# Nanobody design against a LytTR-type domain

The target is the HTH LytTR-type domain-containing protein from Jiulongibacter sediminis.

Target sequence: MRNSNTLKNPEFRKRPFEMIHVGSRTELLPSEIVLISADISYSYIHLNDGRKLLVSTNIQKLQERLLGIKEMVRVHRSHMINVKYLKTFDEKRAALKNNLSCPISRRKKINLENALNN

Starting nanobody, numbered sequentially along the chain: QVQLQESGGGSVQAGGSLKLSCAASGRVGNLLGVGWFRQAPGQDREFVATINLRGSTNYADSVKGRFTISRDNAKNTGYLQMNSLKPEDTAVYYCAAKILVEGGGGGYYEYWGQGTQVTVSS

Computed backbone of the complex, before any changes:
């Protein structure tokens, strides 16, 4: 188990990246997200509680809003995962909480490996 | 729950070889990293070798060139090949591993084995 030091700056509790806008006035904590999958110009967001949201923000824009959230990893041109909910993976696929799975591309597999090595 | 079990220890004469195994069992999702440590009687536990998820390795100076750490992801097992053994290598060898655990909310934990004795006689 790897522990990280929490910074004691009070302003960290109010930093904007803790909540992200996903479209239609909806905000989410990154910790609520299990999987993001692209659907043309829309995205599906699969939540920890089992809900599935369709949002008008494409996956590339969602990835940009999630920069700095080390648990959120782009593993495929069409998929982003939260490694907090990762159960297993192999060369081609990741299995996640809530019986979800997604492909891993050869080019983006290193992103997953980097996130897990820390 | 997950358990680590070392095996492959024993007695050999100096110059000999042994291969240690560290098998993870139970609700193992993925074996992320493996390390070997050793402790001789009356001494502090000392680092021997590590291998991470990408296969990158690191060795203590005292074993470089003689020991090789490896892993088999399909078997959730790490290995330590020990060649050109010396009496100074006599110790209890412990494996440690970072493991993704199936079930629950995901994530990984660090586990330790109970140790396996290696004895090298001159």
């Amino acid at each position: 188990m790897r522990n990280s030091n929490t910074l004691k700056n009070p302003e960290f509790r109010k930093r904007p990246f803790e909540m992200i806008h996903v479209g239609s006035r909806t905000e989410l904590l990154p910790s609520e997200i299990v999987l993001i999958s692209a659907d043309i110009s829309y995205s599906y967001i699969h939540l920890n509680d089992g809900r599935k949201l369709l949002v008008s923000t494409n996956i590339q824009k969602l990835q940009e809003r999630l920069l700095g959230i080390k648990e959120m990893v782009r593993v495929h041109r069409s998929h982003m995962i939260n490694v907090k909910y990762l159960k297993t993976f192999d060369e081609k696929r990741a299995a996640l909480k809530n019986n979800l799975s997604c492909p891993i591309s050869r080019r983006k597999k290193i992103n997953l490996e980097n996130a897990l090595n820390n | 729950q997950v358990q680590l079990q070392e095996s492959g220890g024993g007695s050999v004469q100096a110059g000999g070889s042994l291969k240690l195994s560290c098998a993870a069992s139970g609700r193992v999702g993925n074996l992320l990293g493996v390390g070997w440590f050793r402790q001789a009687p009356g001494q502090d536990r000392e680092f021997v070798a590590t291998i991470n998820l990408r296969g990158s390795t690191n060795y203590a100076d005292s074993v470089k060139g003689r020991f090789t750490i490896s892993r088999d992801n399909a078997k959730n097992t790490g290995y330590l090949q020990m060649n050109s053994l010396k009496p100074e290598d006599t110790a209890v060898y412990y494996c440690a591993a970072k493991i993704l655990v199936e079930g629950g909310g995901g994530g990984y934990y660090e586990y330790w084995g109970q140790g396996t004795q290696v004895t090298v006689s001159s």

Every structure and every effect on binding described here comes from computation rather than experiment.

## 1. R54Y

R54Y, in CDR2, reduces predicted binding, so the starting nanobody remains the working design. The replacement trades a flexible, positively charged side chain for an aromatic one. Neither version is placed reliably on the target, so contacts cannot explain the difference.

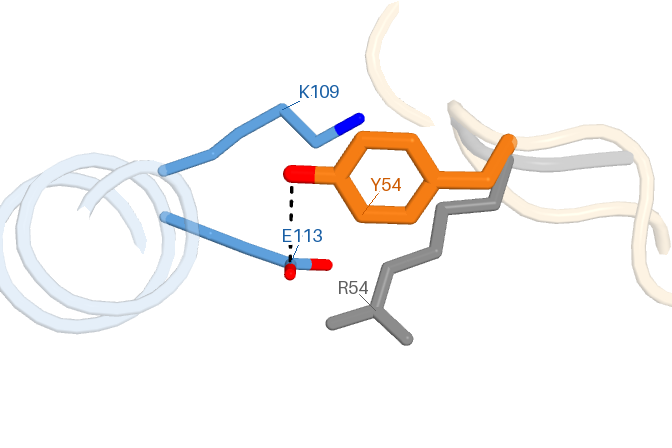
R54Y near target K109 and E113, with the old binder overlaid on the new pose, the old side chain in gray, the new one in orange and target residues in blue. These views use one predicted model apiece and draw its polar contacts as dashes; only those that persist from model to model count as bonds in the text.

## 2. N52D/G103D

N52D/G103D brings a large predicted gain and becomes the working design. The nanobody now has a well-defined pose, in which D52 in CDR2 rests against target N117, while D103 in CDR3 has no lasting contact. Added negative charge may suit this lysine- and arginine-rich target, but neither replacement can be credited alone.

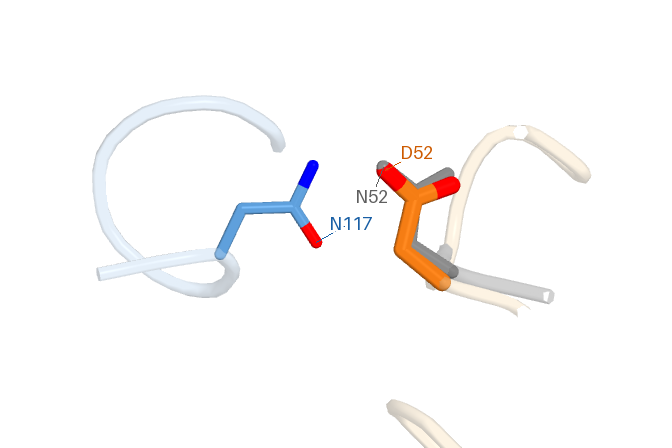
N52D beside target N117.

## 3. L32G/G105V

L32G/G105V is a much poorer predicted binder and is dropped. In the working design, L32 in CDR1 lies against target L116, and G105 in CDR3 grazes target K84, Y85 and K97. The mutant has no reliable pose. Removing a hydrophobic contact or putting a branched nonpolar group beside two lysines could each be responsible.

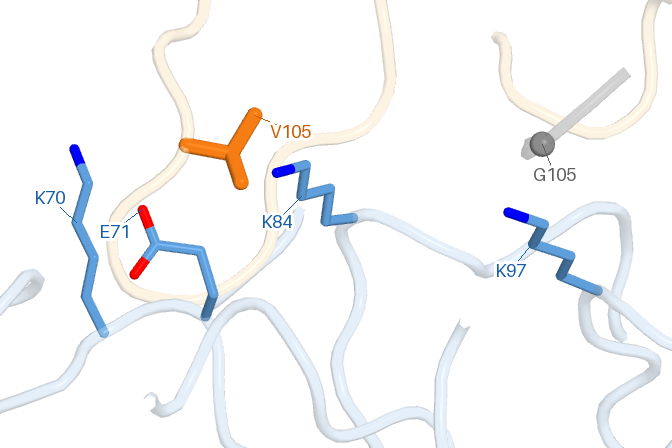
G105V overlaid on the earlier pose, with target K70, E71, K84 and K97.

## 4. Y108W

With Y108W, predicted binding is essentially unchanged, and the working design keeps its tyrosine. Y108 in CDR3 leans on target L116, whereas tryptophan finds no consistent partner. This suggests that the aromatic contact contributes little.

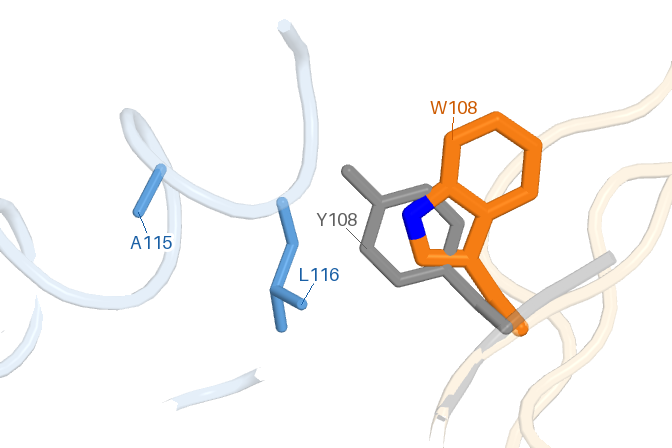
Y108W with target A115 and L116.

## 5. K98T/G105F

K98T/G105F causes a large predicted loss and is not kept. K98 in CDR3 donates a hydrogen bond to the backbone of target L116, which threonine is probably too short to reach. Phenylalanine adds a bulky ring where binder G105 only brushes target K84, Y85 and K97. The mutant cannot be placed with confidence, and the two effects cannot be separated.

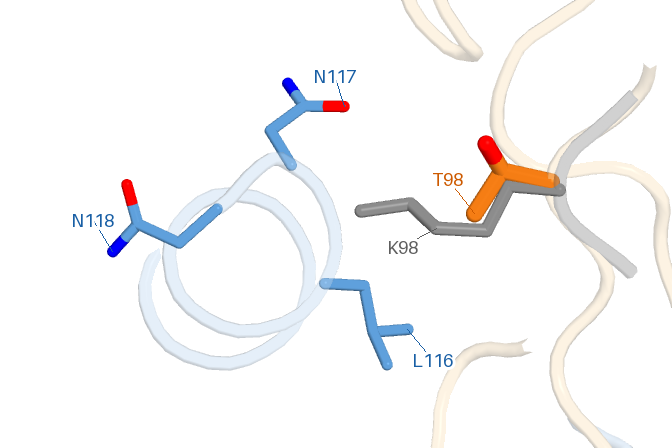
K98T overlaid on the earlier pose, with target L116, N117 and N118.

## 6. G105D

G105D improves predicted binding and joins the working design. Where glycine makes only glancing contact, aspartate sits against target Y85 and K97 and forms a salt bridge with that lysine. This charge pairing is the likely source of the gain, which comes even though binder R54 loses its contact with target I110.

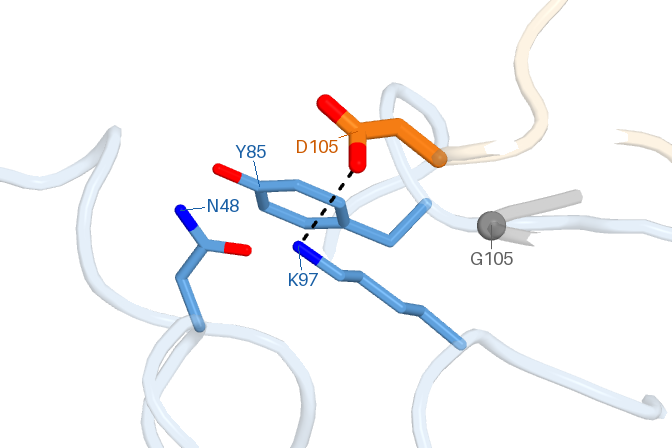
G105D with target N48, Y85 and K97.

## 7. E102Y

Predicted binding is greatly reduced by E102Y, which is discarded. The backbone of E102 in CDR3 hydrogen-bonds to target K87. Tyrosine lies against target K87 and T88 without that bond, and binder D105 comes away from target Y85. The new packing apparently does not make up for the lost contacts and negative charge.

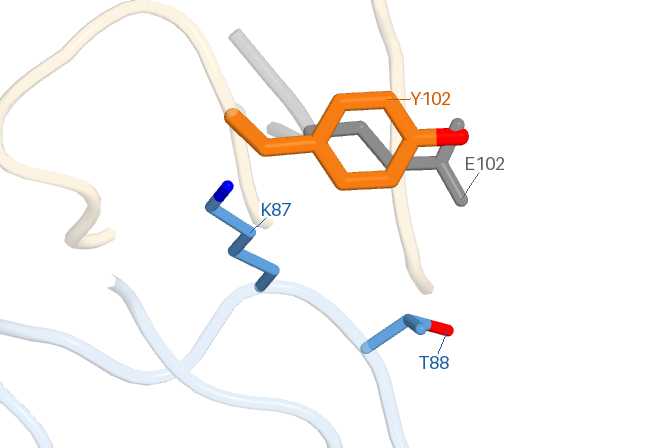
E102Y beside target K87 and T88.

## 8. L32F

L32F gives a large predicted loss, so leucine stays. Binder L32 meets target L116, whereas the phenylalanine mutant has no dependable pose. Both side chains are hydrophobic, which suggests that size and shape matter at this CDR1 position.

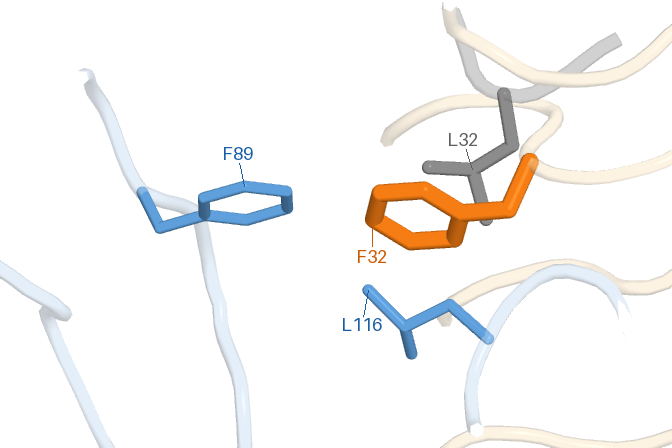
L32F with target F89 and L116.

## 9. L32Y/A96V

L32Y/A96V is a far poorer predicted binder and is set aside. Binder L32 contacts target L116, while A96 at the base of CDR3 has no regular target contact. The mutant's placement is uncertain. Given L32F, a ring at position 32 is a plausible cause, although the valine may also contribute.

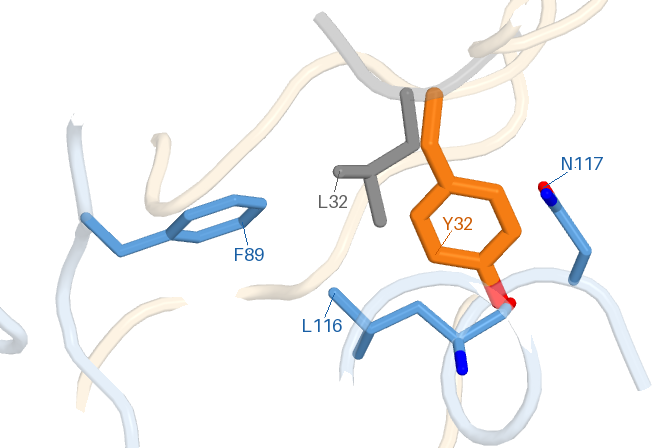
L32Y with target F89, L116 and N117.

## 10. A97P/E110A

A97P/E110A sharply reduces predicted binding, and neither replacement is kept. Neither original CDR3 residue holds a contact with the target. In the mutant, P97 still has none and A110 just reaches target L7. The pose shifts, however: binder E102 and G104 lose their backbone hydrogen bonds to target K87, and binder D105 leaves target Y85. One or both replacements may act indirectly by reshaping the loop.

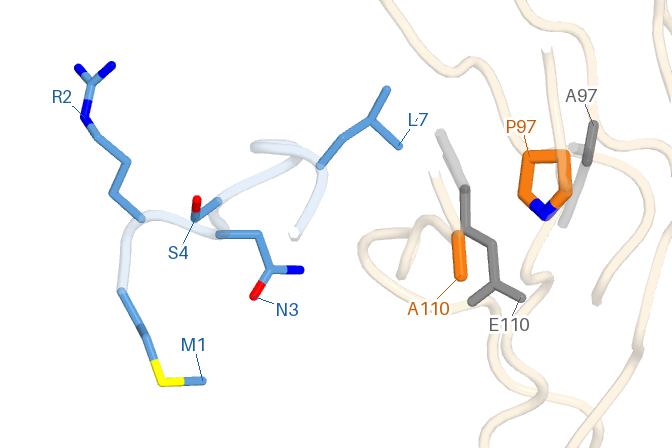
A97P/E110A with target M1, R2, N3, S4 and L7.

## 11. D52S/G107D

D52S/G107D produces a large predicted loss, leaving the working design as it is. Binder D52 rests on target N117 and hydrogen-bonds to it, while G107 in CDR3 pairs backbone to backbone with target K84 and L86. The mutant lacks a trustworthy pose. Serine may lose the first interaction, or a side chain at 107 may obstruct the close backbone approach that glycine allows.

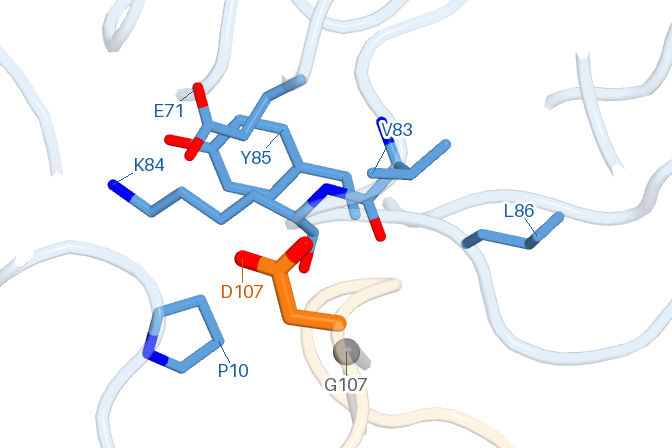
G107D overlaid on the earlier pose, with target residues including V83, K84, Y85 and L86.

## 12. I99V/Y108K

I99V/Y108K is a better predicted binder, and both replacements are carried forward. Binder position 99 has no lasting target contact with either side chain. At 108, packing against target L116 gives way to hydrogen bonds from lysine to the backbone of target L116 and N118. Binder R54 also regains its contact with target I110. Lysine's amino group suits the exposed carbonyl oxygens at a helix end, which may explain the gain, though a contribution from I99V cannot be excluded.

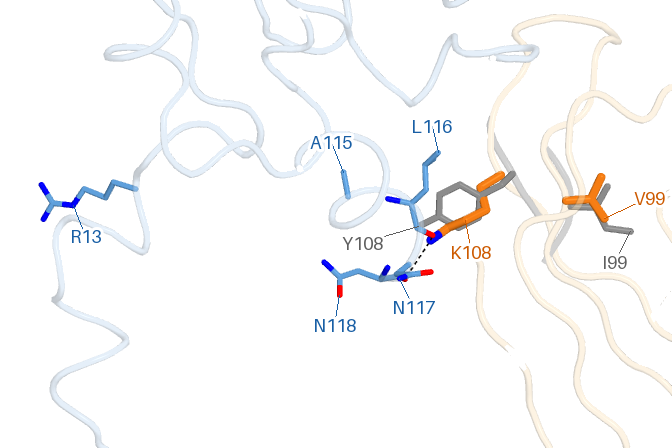
I99V/Y108K with target R13, A115, L116, N117 and N118.

## 13. L53Y/G106A

With L53Y/G106A, predicted binding is much reduced, and the mutant is dropped. L53 in CDR2 nestles against target F89, E113 and L116, and its backbone hydrogen-bonds to target N117. Tyrosine keeps only the F89 and E113 contacts. Binder position 106 skims the target as either glycine or alanine. Elsewhere, binder N30 gains packing against target T88, but CDR3 loses the bonds from E102 and G104 to target K87 and the contact of D105 with target Y85. Extra bulk at either position could be disturbing the fit.

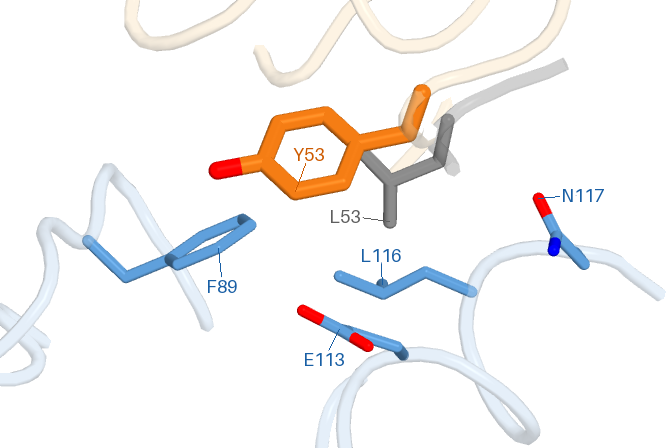
L53Y with target F89, E113, L116 and N117.

## 14. N30I/L53F

N30I/L53F leads to a large predicted loss and is not adopted. N30 in CDR1 hydrogen-bonds to target T88 and to the backbone of target F89, and also lies against F89. Isoleucine's side chain cannot make such bonds. Phenylalanine, meanwhile, puts a ring where binder L53 fits among target F89, E113 and L116. No reliable pose emerges, and either replacement could be the cause.

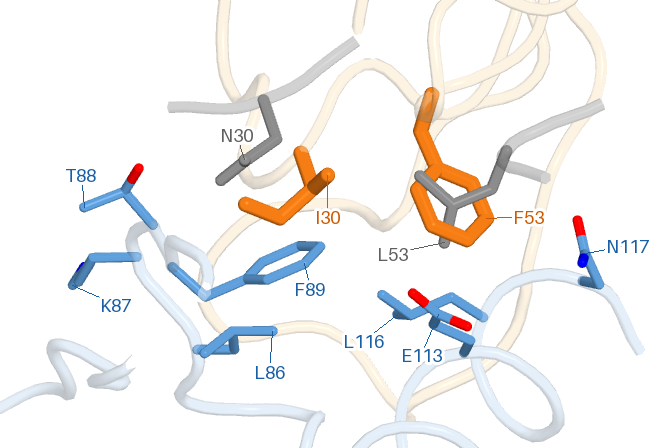
N30I/L53F with target residues including T88, F89, E113 and L116.

## 15. K98W

K98W makes a much poorer predicted binder, so lysine is retained. In the current working design, binder K98 only grazes target N118, yet the mutant has no well-defined pose. So slight a contact does not explain the loss. A role in supporting CDR3 is possible and would also fit K98T/G105F.

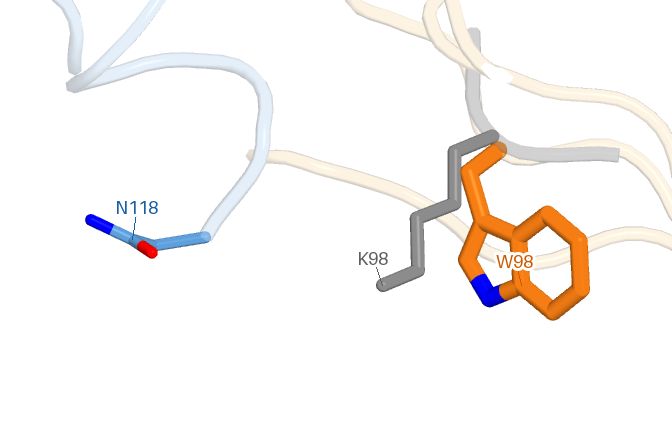
K98W overlaid on the earlier pose, beside target N118.

## 16. G104D

G104D leaves predicted binding about the same and is not carried forward. The backbone hydrogen bond from binder G104 to target K87 gives way to light contact with target K87, K97 and N98. Binder E102 loses its bond to K87 too, and binder D105 no longer packs against target Y85 and K97. However, the backbone of binder D103 picks up a bond to K87. That bond, and the added charge near two lysines, may offset the losses.

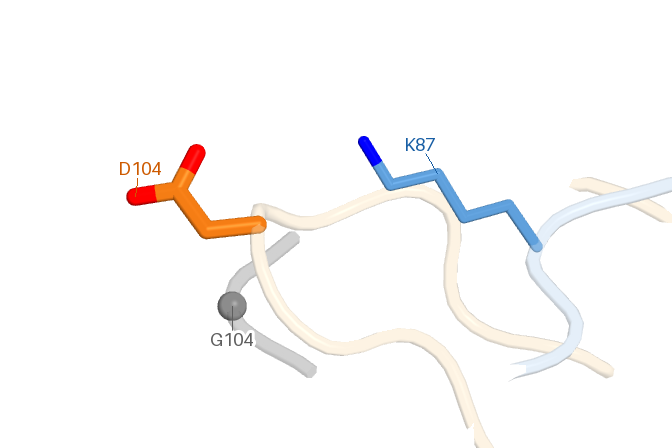
G104D beside target K87.

## 17. V101W

V101W greatly reduces predicted binding, and the working design keeps valine. V101 in CDR3 lightly touches target L86 and K87, whereas tryptophan makes no persistent contact. Binder E102 and G104 lose their bonds to target K87, and binder D105 separates from target Y85. The large ring probably displaces the loop while adding nothing of its own.

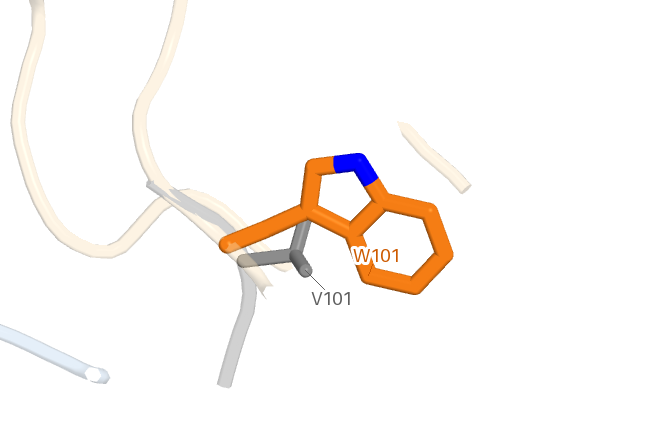
V101W, with no target residue close enough to be drawn.

## The final design and what the target wants

The best design overall is mutant 12, which carries N52D/I99V/G103D/G105D/Y108K. It is a far better predicted binder than the starting nanobody, and its interface is modelled with confidence.

Final sequence: QVQLQESGGGSVQAGGSLKLSCAASGRVGNLLGVGWFRQAPGQDREFVATIDLRGSTNYADSVKGRFTISRDNAKNTGYLQMNSLKPEDTAVYYCAAKVLVEDGDGGKYEYWGQGTQVTVSS

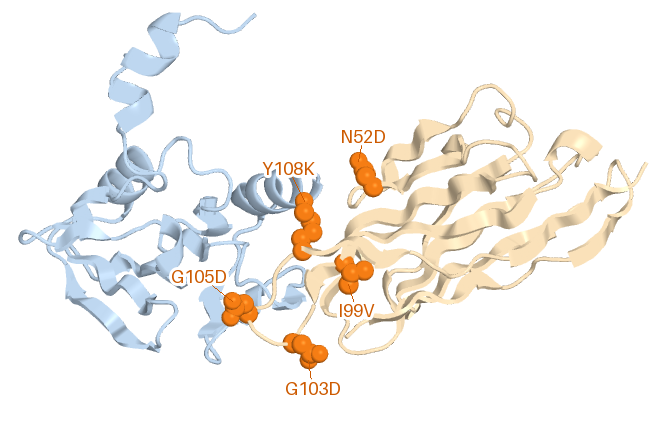
The whole final complex, with the target in pale blue, the binder in pale orange and side chains that differ from the start as orange spheres.

The predictions favor leucine-sized aliphatic side chains against the hydrophobic patch around target F89 and L116. Binder L32, L53 and L100 all meet L116, the latter two also reach F89, and L100 extends to target L86 and K87.

Around this patch, the favored design uses polar groups. Binder D105 forms a salt bridge with target K97, and G105D is the only replacement to give a predicted gain on its own. Binder R54 pairs with target E113 and lies against target I110. Binder N30 hydrogen-bonds to target T88 and F89, binder D52 rests on target N117, and binder K108 reaches the backbone of target L116 and N118.

Backbone hydrogen bonds complete the interface: binder G29 to target T88, binder E102 and G104 to target K87, and binder G107 to target L86. The predictions therefore favor keeping the CDR3 stretch from 102 to 107 acidic and glycine-rich.

The main thing to avoid is added aromatic bulk. Rings at binder positions 32, 54, 98, 101 and 102 each reduce predicted binding on their own, and rings at 53 and 105 appear only in double mutants with large predicted losses. Positions with little direct contact also call for care, since replacements there can cost contacts elsewhere in CDR3.